The target is a Corynebacterium protein annotated as a sugar phosphate isomerase/epimerase, possibly a single domain of it. The site comprises its N-terminal strand, a neighbouring helix and the loop after that helix.

Target sequence: MNIILSGTFTTRQDFFTLLGRAVWGVERSAPTNLDGMVDLIRESGLSSITVTGSWQVDTLDSERIEEVCDDLDVALKLNF

Starting binder, a 124-residue nanobody (VHH): QVQLQESGGGLVQTGGSLRLSCKASGRTSDIQSMAWSRQAPGKQREFVASILIETGSTYYSGSVKGRFTVSRDNAKETVYLQMNDLKPEDSAVYYCAAWEAAIITDNPDTADYWGRGTQVTVSS

Predicted complex (target, then binder):
């Protein structure tokens, strides 16, 4: 499963919300933390995430998101 | 509150062309992404092509890249799929889908709205 998320991301929740919409749709609440992101990836068989637009998520949260993707073998591209 | 209507399907010979249209009606200002998917008998629905409405950015499955082109009209209410060099394996019901978020996914099941589909049949 490969997805592209486009938008302005100022917090990690902006990323989690759009990620949930892409993988779980509108019927299931998006992740609210990194553990929820891990669950989403494990359930979906997600292979890659590309982010386009503006990535303004703080450095610590960005590093944590990158670590989760790396640990779970998800290709993450932050195009900023 | 959004309805999608596909048109332009039909019967065509191998190597031929068709142009599909998908018209969105209702509260179309909330639509940020639209896509085409297809389903052949006995197969799972698969992603074909998509477009981000505001930027015009397009994305294609590997099986159609170079042969199919997705585009939109200036009013952002209609999305087209130009299908060239058609092959028997392109035969399917083609569905239009839309998201109220700027998302491209090869899993079309997460769309907010779906059309009824239009049949494309490519004869040998």
């Amino acid at each position: 499963m490969n997805i592209i998320l486009s938008g302005t991301f100022t917090t990690r929740q902006d990323f989690f919300t759009l990620l949930g919409r892409a993988v779980w749709g509108v019927e299931r609440s998006a992740p609210t933390n990194l553990d929820g992101m891990v669950d989403l990836i494990r359930e979906s068989g997600l292979s890659s995430i590309t982010v386009t637009g503006s990535w303004q998520v703080d450095t610590l949260d960005s590093e944590r998101i990158e670590e989760v993707c790396d640990d779970l073998d998800v290709a993450l591209k932050l195009n900023f | 509150q959004v309805q999608l209507q596909e048109s332009g399907g039909g019967l065509v010979q191998t190597g031929g062309s068709l142009r599909l249209s998908c018209k969105a009606s209702g509260r179309t200002s909330d639509i940020q992404s639209m896509a085409w998917s297809r389903q052949a008998p006995g197969k799972q629905r698969e992603f074909v092509a998509s477009i981000l409405i505001e930027t015009g950015s397009t994305y294609y499955s590997g099986s159609v890249k170079g042969r199919f082109t997705v585009s939109r009209d200036n009013a952002k209410e209609t999305v087209y799929l130009q299908m060239n060099d058609l092959k028997p394996e392109d035969s399917a019901v083609y569905y239009c889908a839309a998201w109220e978020a700027a998302i491209i996914t090869d899993n079309p099941d997460t769309a907010d709205y779906w059309g009824r589909g239009t049949q494309v049949t490519v004869s040998s």

Numbering is sequential along each chain rather than by an antibody scheme. Binder CDR3 runs beside the strand, where A102, I104 and D106 form main-chain hydrogen bonds with target S6, I4 and N2, respectively. All structures and binding effects here, however plausible, are computed and not measured.

## Trial 1: T110V

T110V is predicted to be tolerated, and the starting design remains the parent, the best design so far. Binder T110 hydrogen-bonds to the backbone of target A22 and rests against A22, V23 and G25. Valine, similar in shape but without the hydroxyl, keeps only the G25 contact, which suggests that this hydrogen bond contributes little.

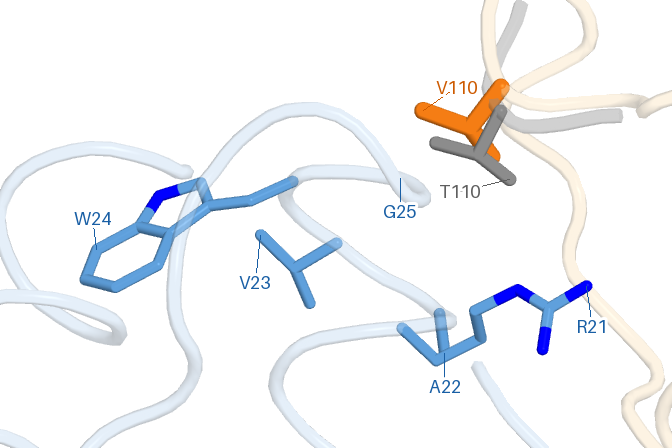
T110V beside target R21 to G25, with the old side chain gray, the new one orange and target residues blue. These views use one predicted model apiece and draw its polar contacts as dashes; the text counts only contacts that most of the models share.

## Trial 2: I103N and D112Y

I103N with D112Y gives a large predicted loss. In the parent, I103 nestles among target L5, L18 and A22, while binder D112 forms a salt bridge with target R21. The variant cannot be placed reliably. A polar amide in a hydrophobic patch and the loss of a charge pair are both plausible causes.

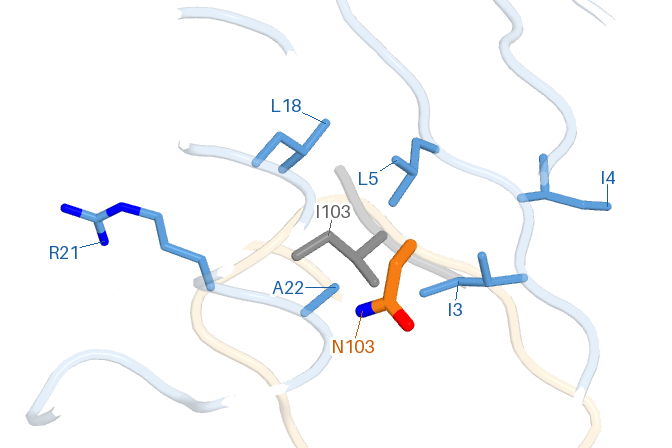
I103N among target L5, L18, R21 and A22.

## Trial 3: L52V and T110F

The L52V, T110F variant comes out behind in the prediction. In CDR2, valine gives up a marginal contact with target S6. Binder F110 lies against target V23, W24 and G25 but leaves A22, while binder A101 and T105 gain contacts with the helix and strand, respectively. This mixed exchange does not clearly explain the loss.

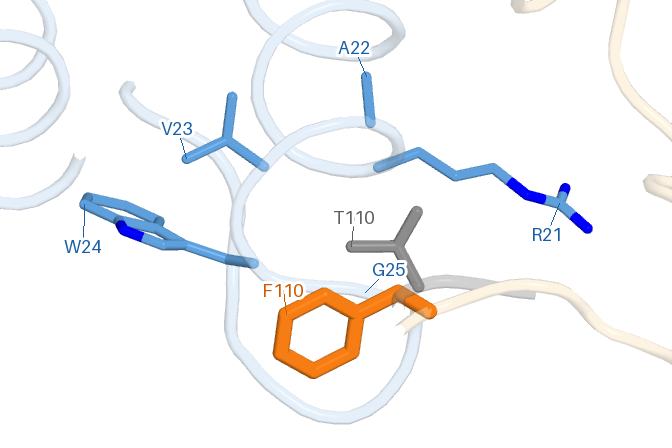
T110F beside target R21 to G25.

## Trial 4: D106L

D106L is predicted to be strongly damaging. Binder D106 sits against target M1 and N2, hydrogen-bonding to both the backbone and side chain of N2. Leucine has no polar side-chain atoms, and no dependable bound arrangement emerges, so this end of the strand probably needs a polar partner.

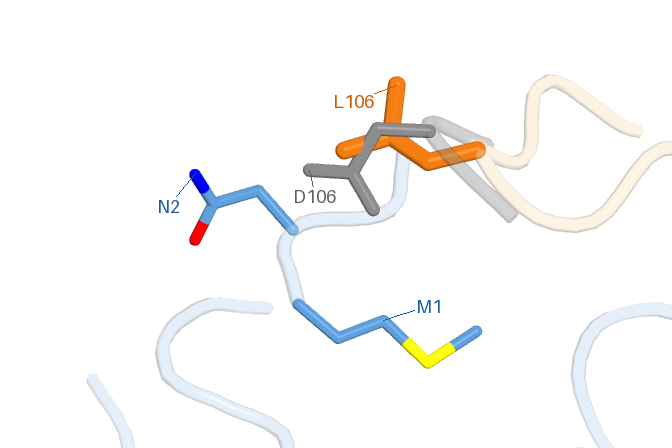
D106L next to target M1 and N2.

## Trial 5: L52T and I103M

Computed binding goes down sharply with L52T and I103M. Binder L52 only grazes target S6, whereas binder I103 sits between strand and helix. The variant's placement is uncertain. Flexible methionine may fit that patch less well than branched isoleucine, although L52T could also be responsible.

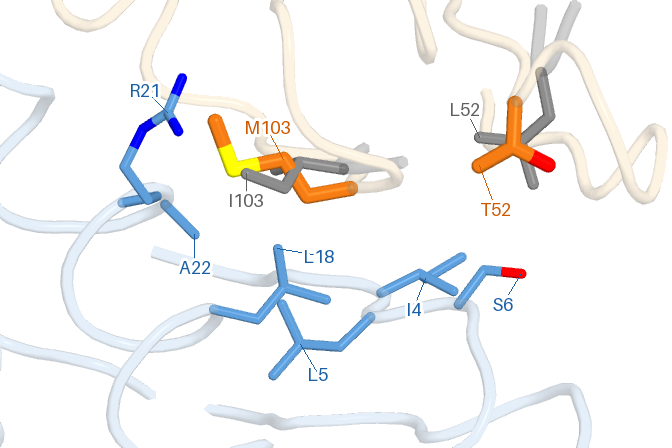
I103M and L52T near target L5, S6, L18 and A22.

## Trial 6: L52T and T105I

Pairing L52T with T105I brings a large predicted loss. Binder T105 lightly touches target M1, N2, I3 and A22, and the variant yields no trustworthy complex. Isoleucine might crowd this space, but L52T is shared with the previous trial and could contribute to both results.

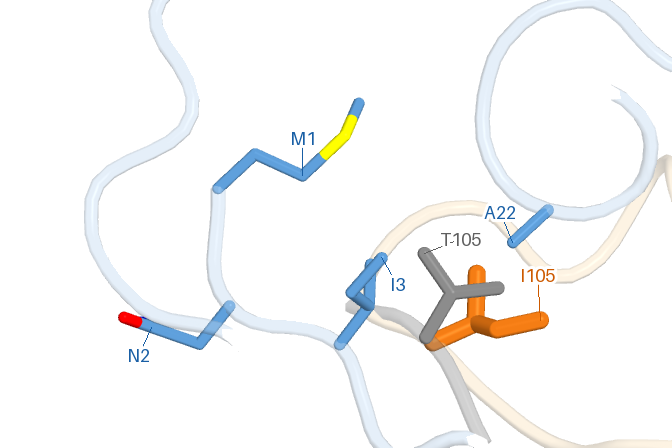
T105I near target M1, N2, I3 and A22.

## Trial 7: A102T and D106Y

A102T with D106Y comes out far behind in the prediction. Both binder positions pair with the target strand, at S6 and N2, and the variant has no well-defined binding mode. Losing the carboxylate may suffice, as D106L suggests, so the effect of threonine remains unknown.

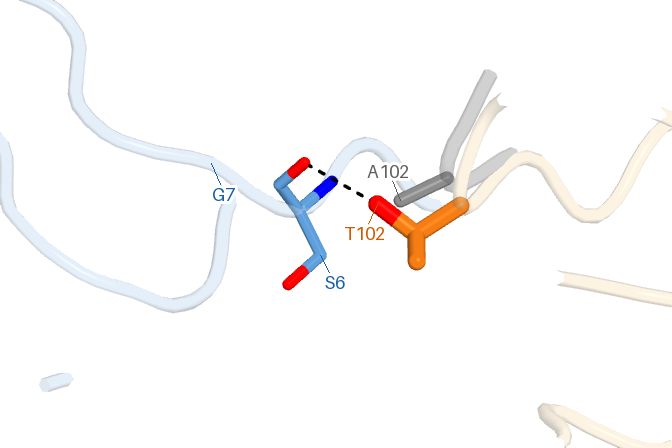
A102T beside target S6 and G7.

## Trial 8: D106V and T110E

Together, D106V and T110E are predicted to be severely damaging. Valine cannot reproduce the aspartate's side-chain hydrogen bonds to target N2, and glutamate brings a charge to where threonine meets target A22, V23 and G25. The new contacts cannot be assigned reliably, but the result fits a preference for an acid at binder position 106.

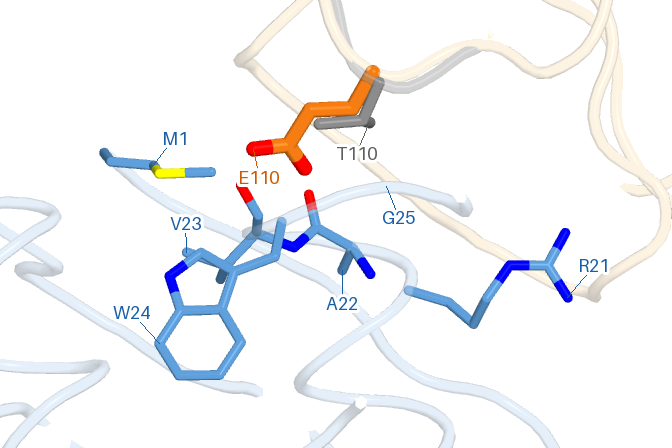
T110E near target M1 and R21 to G25, with the variant laid onto the parent's pose.

## Trial 9: E100D

E100D leaves computed binding about level and is not retained. Both acids make only glancing contact with target R21, so side-chain length appears to matter little at this peripheral CDR3 position.

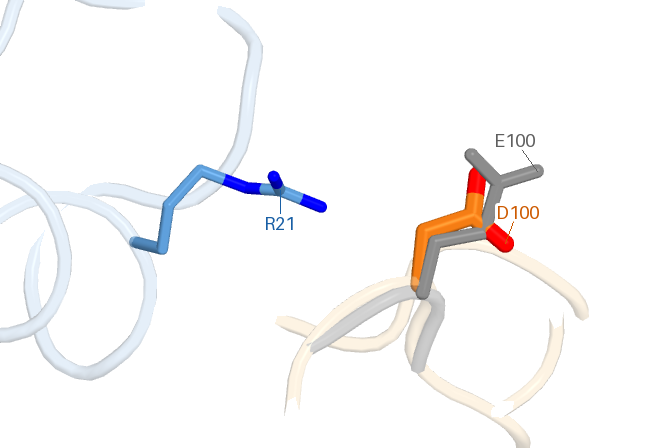
E100D near target R21.

## Trial 10: A101V and D106E

A101V with D106E is predicted to be advantageous, and this variant becomes the parent. Binder V101 settles against target L18 and R21, which alanine hardly reaches. Binder E106 keeps the charge, the contacts with target M1 and N2, and a hydrogen bond to the N2 backbone, though its other bonds to N2 are absent from this model.

Nearby, binder T105 takes over from T110 at target A22, and binder Y59 trades contact with target I4 for a hydrogen bond to N2. Fuller packing against the helix is a plausible source of the gain, but neither substitution is tested alone.

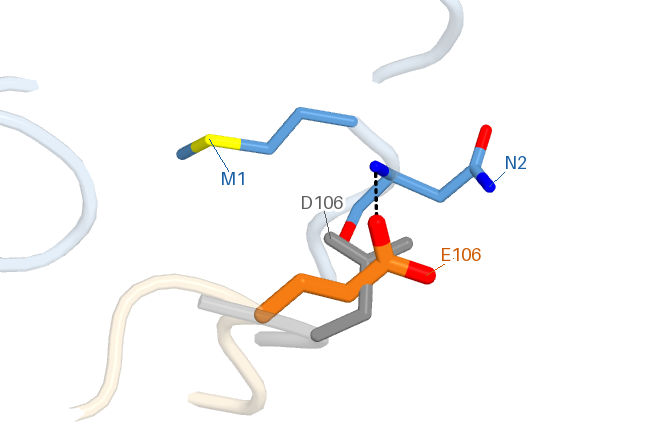
D106E next to target M1 and N2.

## Trial 11: I103W

With I103W, computed binding goes down steeply. In the new parent, I103 is surrounded by target L5, L18, R21 and A22. The variant finds no convincing placement, probably because the indole ring, though hydrophobic, is too large for this pocket.

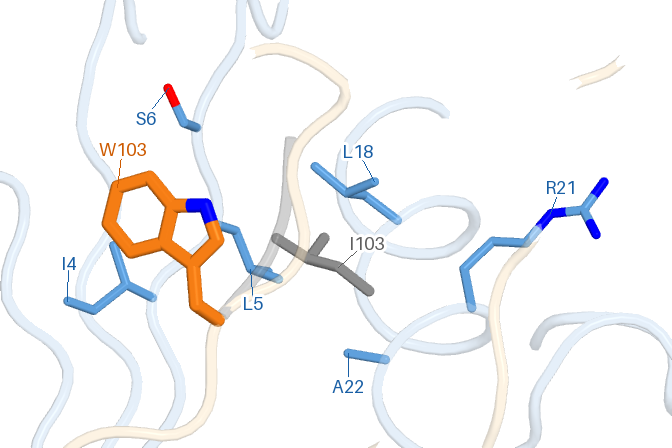
I103W among target L5, L18, R21 and A22.

## Trial 12: I104V and T105N

I104V and T105N produce a predicted loss. Binder V104 preserves the pairing and packing with target I4. Binder N105 still hydrogen-bonds to the target A22 backbone but leans on I3 instead of A22. Among other shifts, binder I103 loses contact with target R21, and binder E106 with target M1. A looser CDR3 fit may be the cause, though the contacts are not decisive.

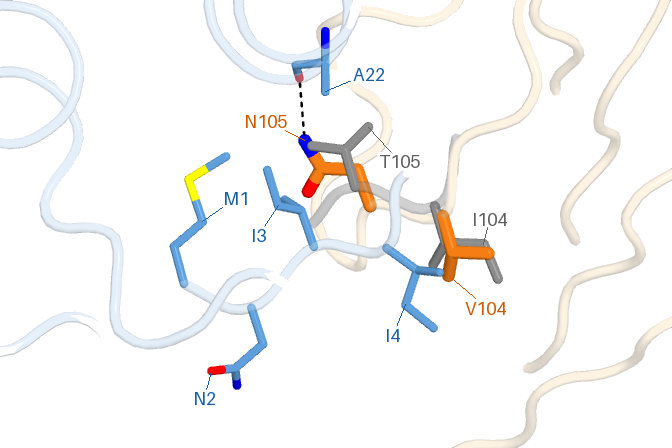
T105N and I104V beside target M1 to I4 and A22.

## Trial 13: V101L and I103Y

The V101L, I103Y variant falls far behind in the prediction. Both substitutions enlarge side chains that already meet target L18 and R21, and the resulting complex is too uncertain to interpret. Crowding by tyrosine would agree with I103W, but leucine may add to it.

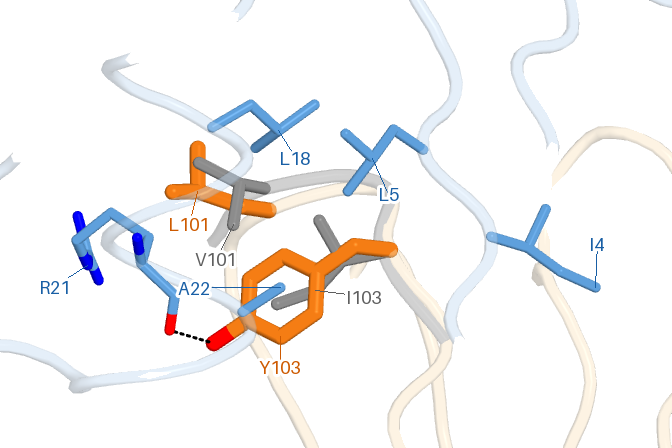
I103Y and V101L near target L5, L18, R21 and A22.

## Trial 14: S57I

Computed binding goes up with S57I, which is carried into the parent. Binder S57, in CDR2, has no persistent target contact, whereas isoleucine just reaches the target strand residues I4 and T52. The larger, nonpolar side chain probably extends the hydrophobic edge of the interface, although the modelled contact is light.

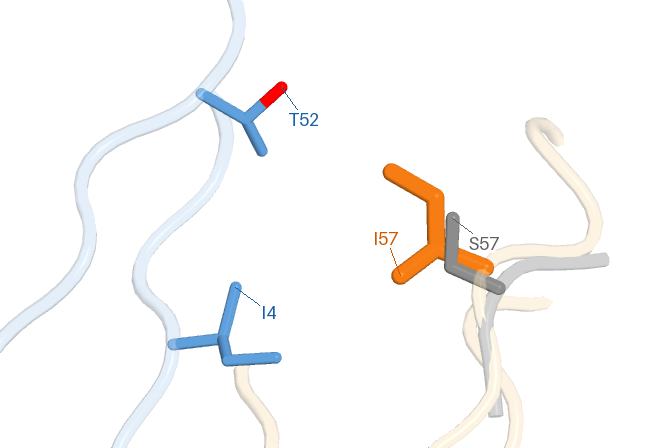
S57I near target I4 and T52.

## Trial 15: I103F and T110W

I103F with T110W is predicted to be highly damaging. Binder F103 touches only target A22, giving up L5, L18 and R21. Binder W110 keeps target G25 and exchanges V23 for R21. The hydrogen bonds from binder Y59 to target N2 and binder T105 to target A22 also disappear, suggesting that one or both rings displace the loop.

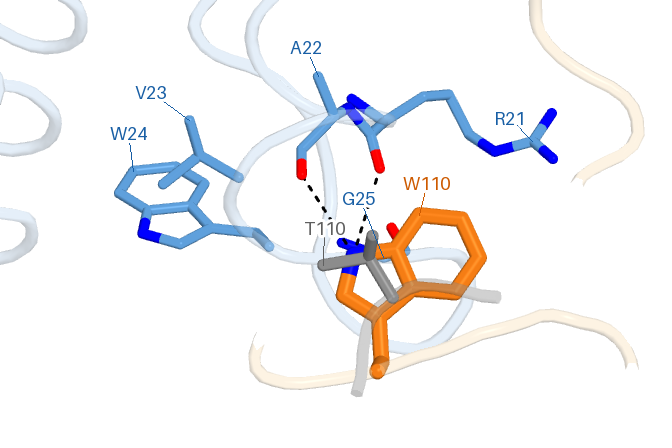
T110W beside target R21 to G25.

## Trial 16: A102P and T110V

A102P with T110V comes out ahead in the prediction, and both join the parent. Binder P102 keeps the main-chain hydrogen bond and packing with target S6 and also reaches L18. Binder V110 stays against target G25 and shifts from V23 to W24. The proline ring may add packing and stiffen CDR3. The neutral result for T110V alone points toward proline as the cause, but comes from a different parent.

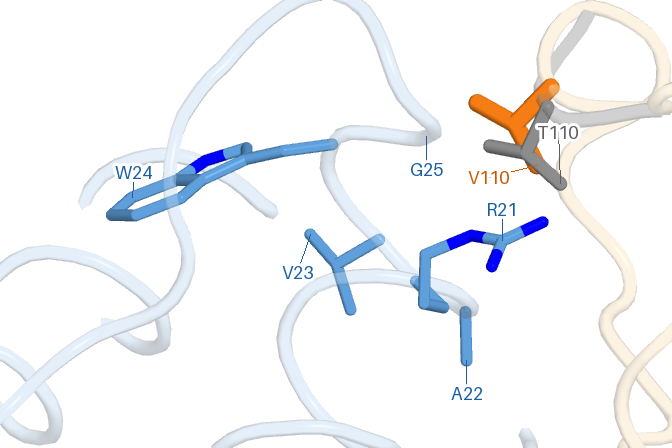
T110V beside target R21 to G25.

## Trial 17: D30S and E100D

D30S and E100D are predicted to be tolerated, and the parent stays unchanged. Neither position, in CDR1 and CDR3 respectively, holds a stable target contact before or after substitution, which fits the neutral result.

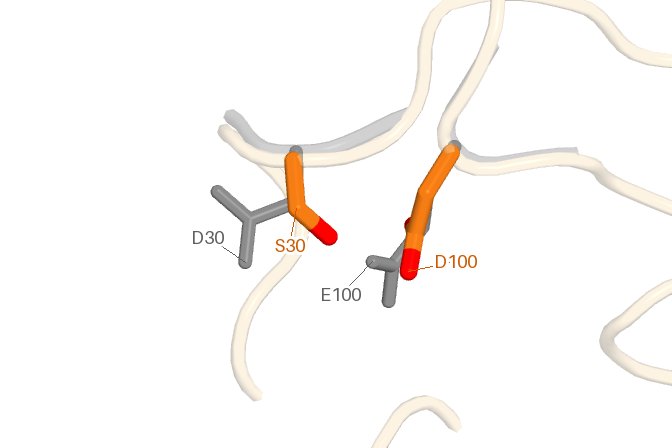
E100D and D30S, with no target residue close enough to draw.

## Trial 18: S29F and D30S

S29F with D30S finishes about even in the prediction and is not adopted. Neither CDR1 position engages the target in parent or variant, so the added aromatic ring apparently has no surface to cover.

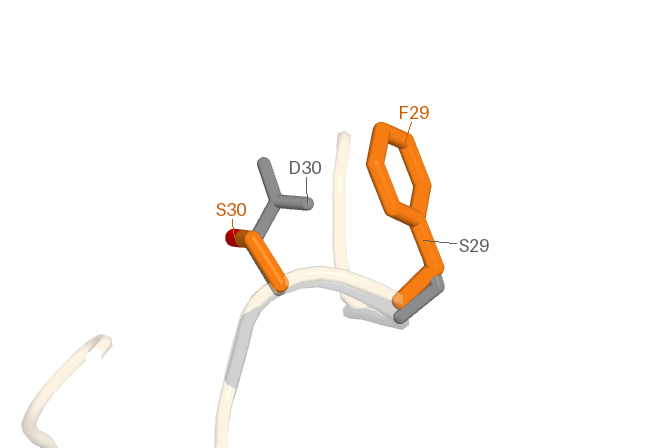
S29F and D30S, with no target residue near enough to show.

## Final design

The best design carries S57I, A101V, A102P, D106E and T110V, and shows a large predicted gain over the start.

Final sequence: QVQLQESGGGLVQTGGSLRLSCKASGRTSDIQSMAWSRQAPGKQREFVASILIETGITYYSGSVKGRFTVSRDNAKETVYLQMNDLKPEDSAVYYCAAWEVPIITENPDVADYWGRGTQVTVSS

Its interface is modelled with confidence. In this model, binder I57 rests against target T52, binder Y59 meets both target N2 and I4, and binder E106 shows main-chain and side-chain hydrogen bonds with target N2. Binder N107 bonds to the backbone of target V23.

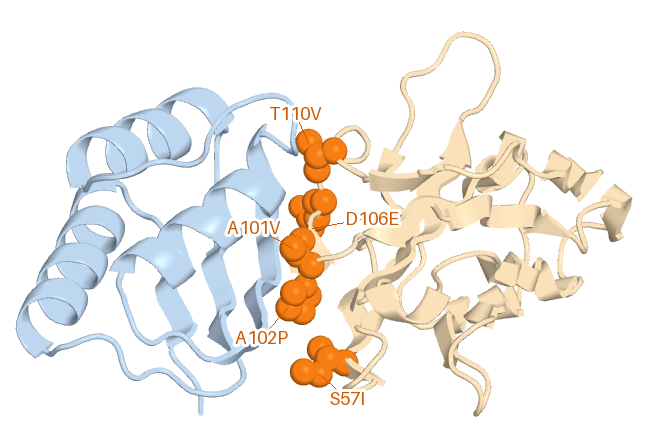
The final complex, with the target pale blue, the binder pale orange and side chains that differ from the start as orange spheres.

## What the predictions favor

The predictions favor a CDR3 that pairs with the target strand through binder positions 102, 104 and 106 while presenting compact nonpolar side chains to the helix. Isoleucine is preferred at 103, between target L5, L18 and A22, and aspartate or glutamate at 106, facing target N2. The best combination also has binder V101 and P102 against target L18, I104 along the strand, T105 bonded to the helix backbone and D112 paired with target R21. Threonine or valine suits binder position 110, and isoleucine at 57 adds a hydrophobic contact from CDR2.

The clearest things to avoid are tryptophan at 103 and leucine at 106, each predicted to be damaging alone. Every other replacement of I103, other uncharged residues at 106, aromatic rings at 110 and replacements of binder L52 also accompany predicted losses, though only in paired substitutions. The changes tried at binder positions 29, 30 and 100 make little difference to computed binding.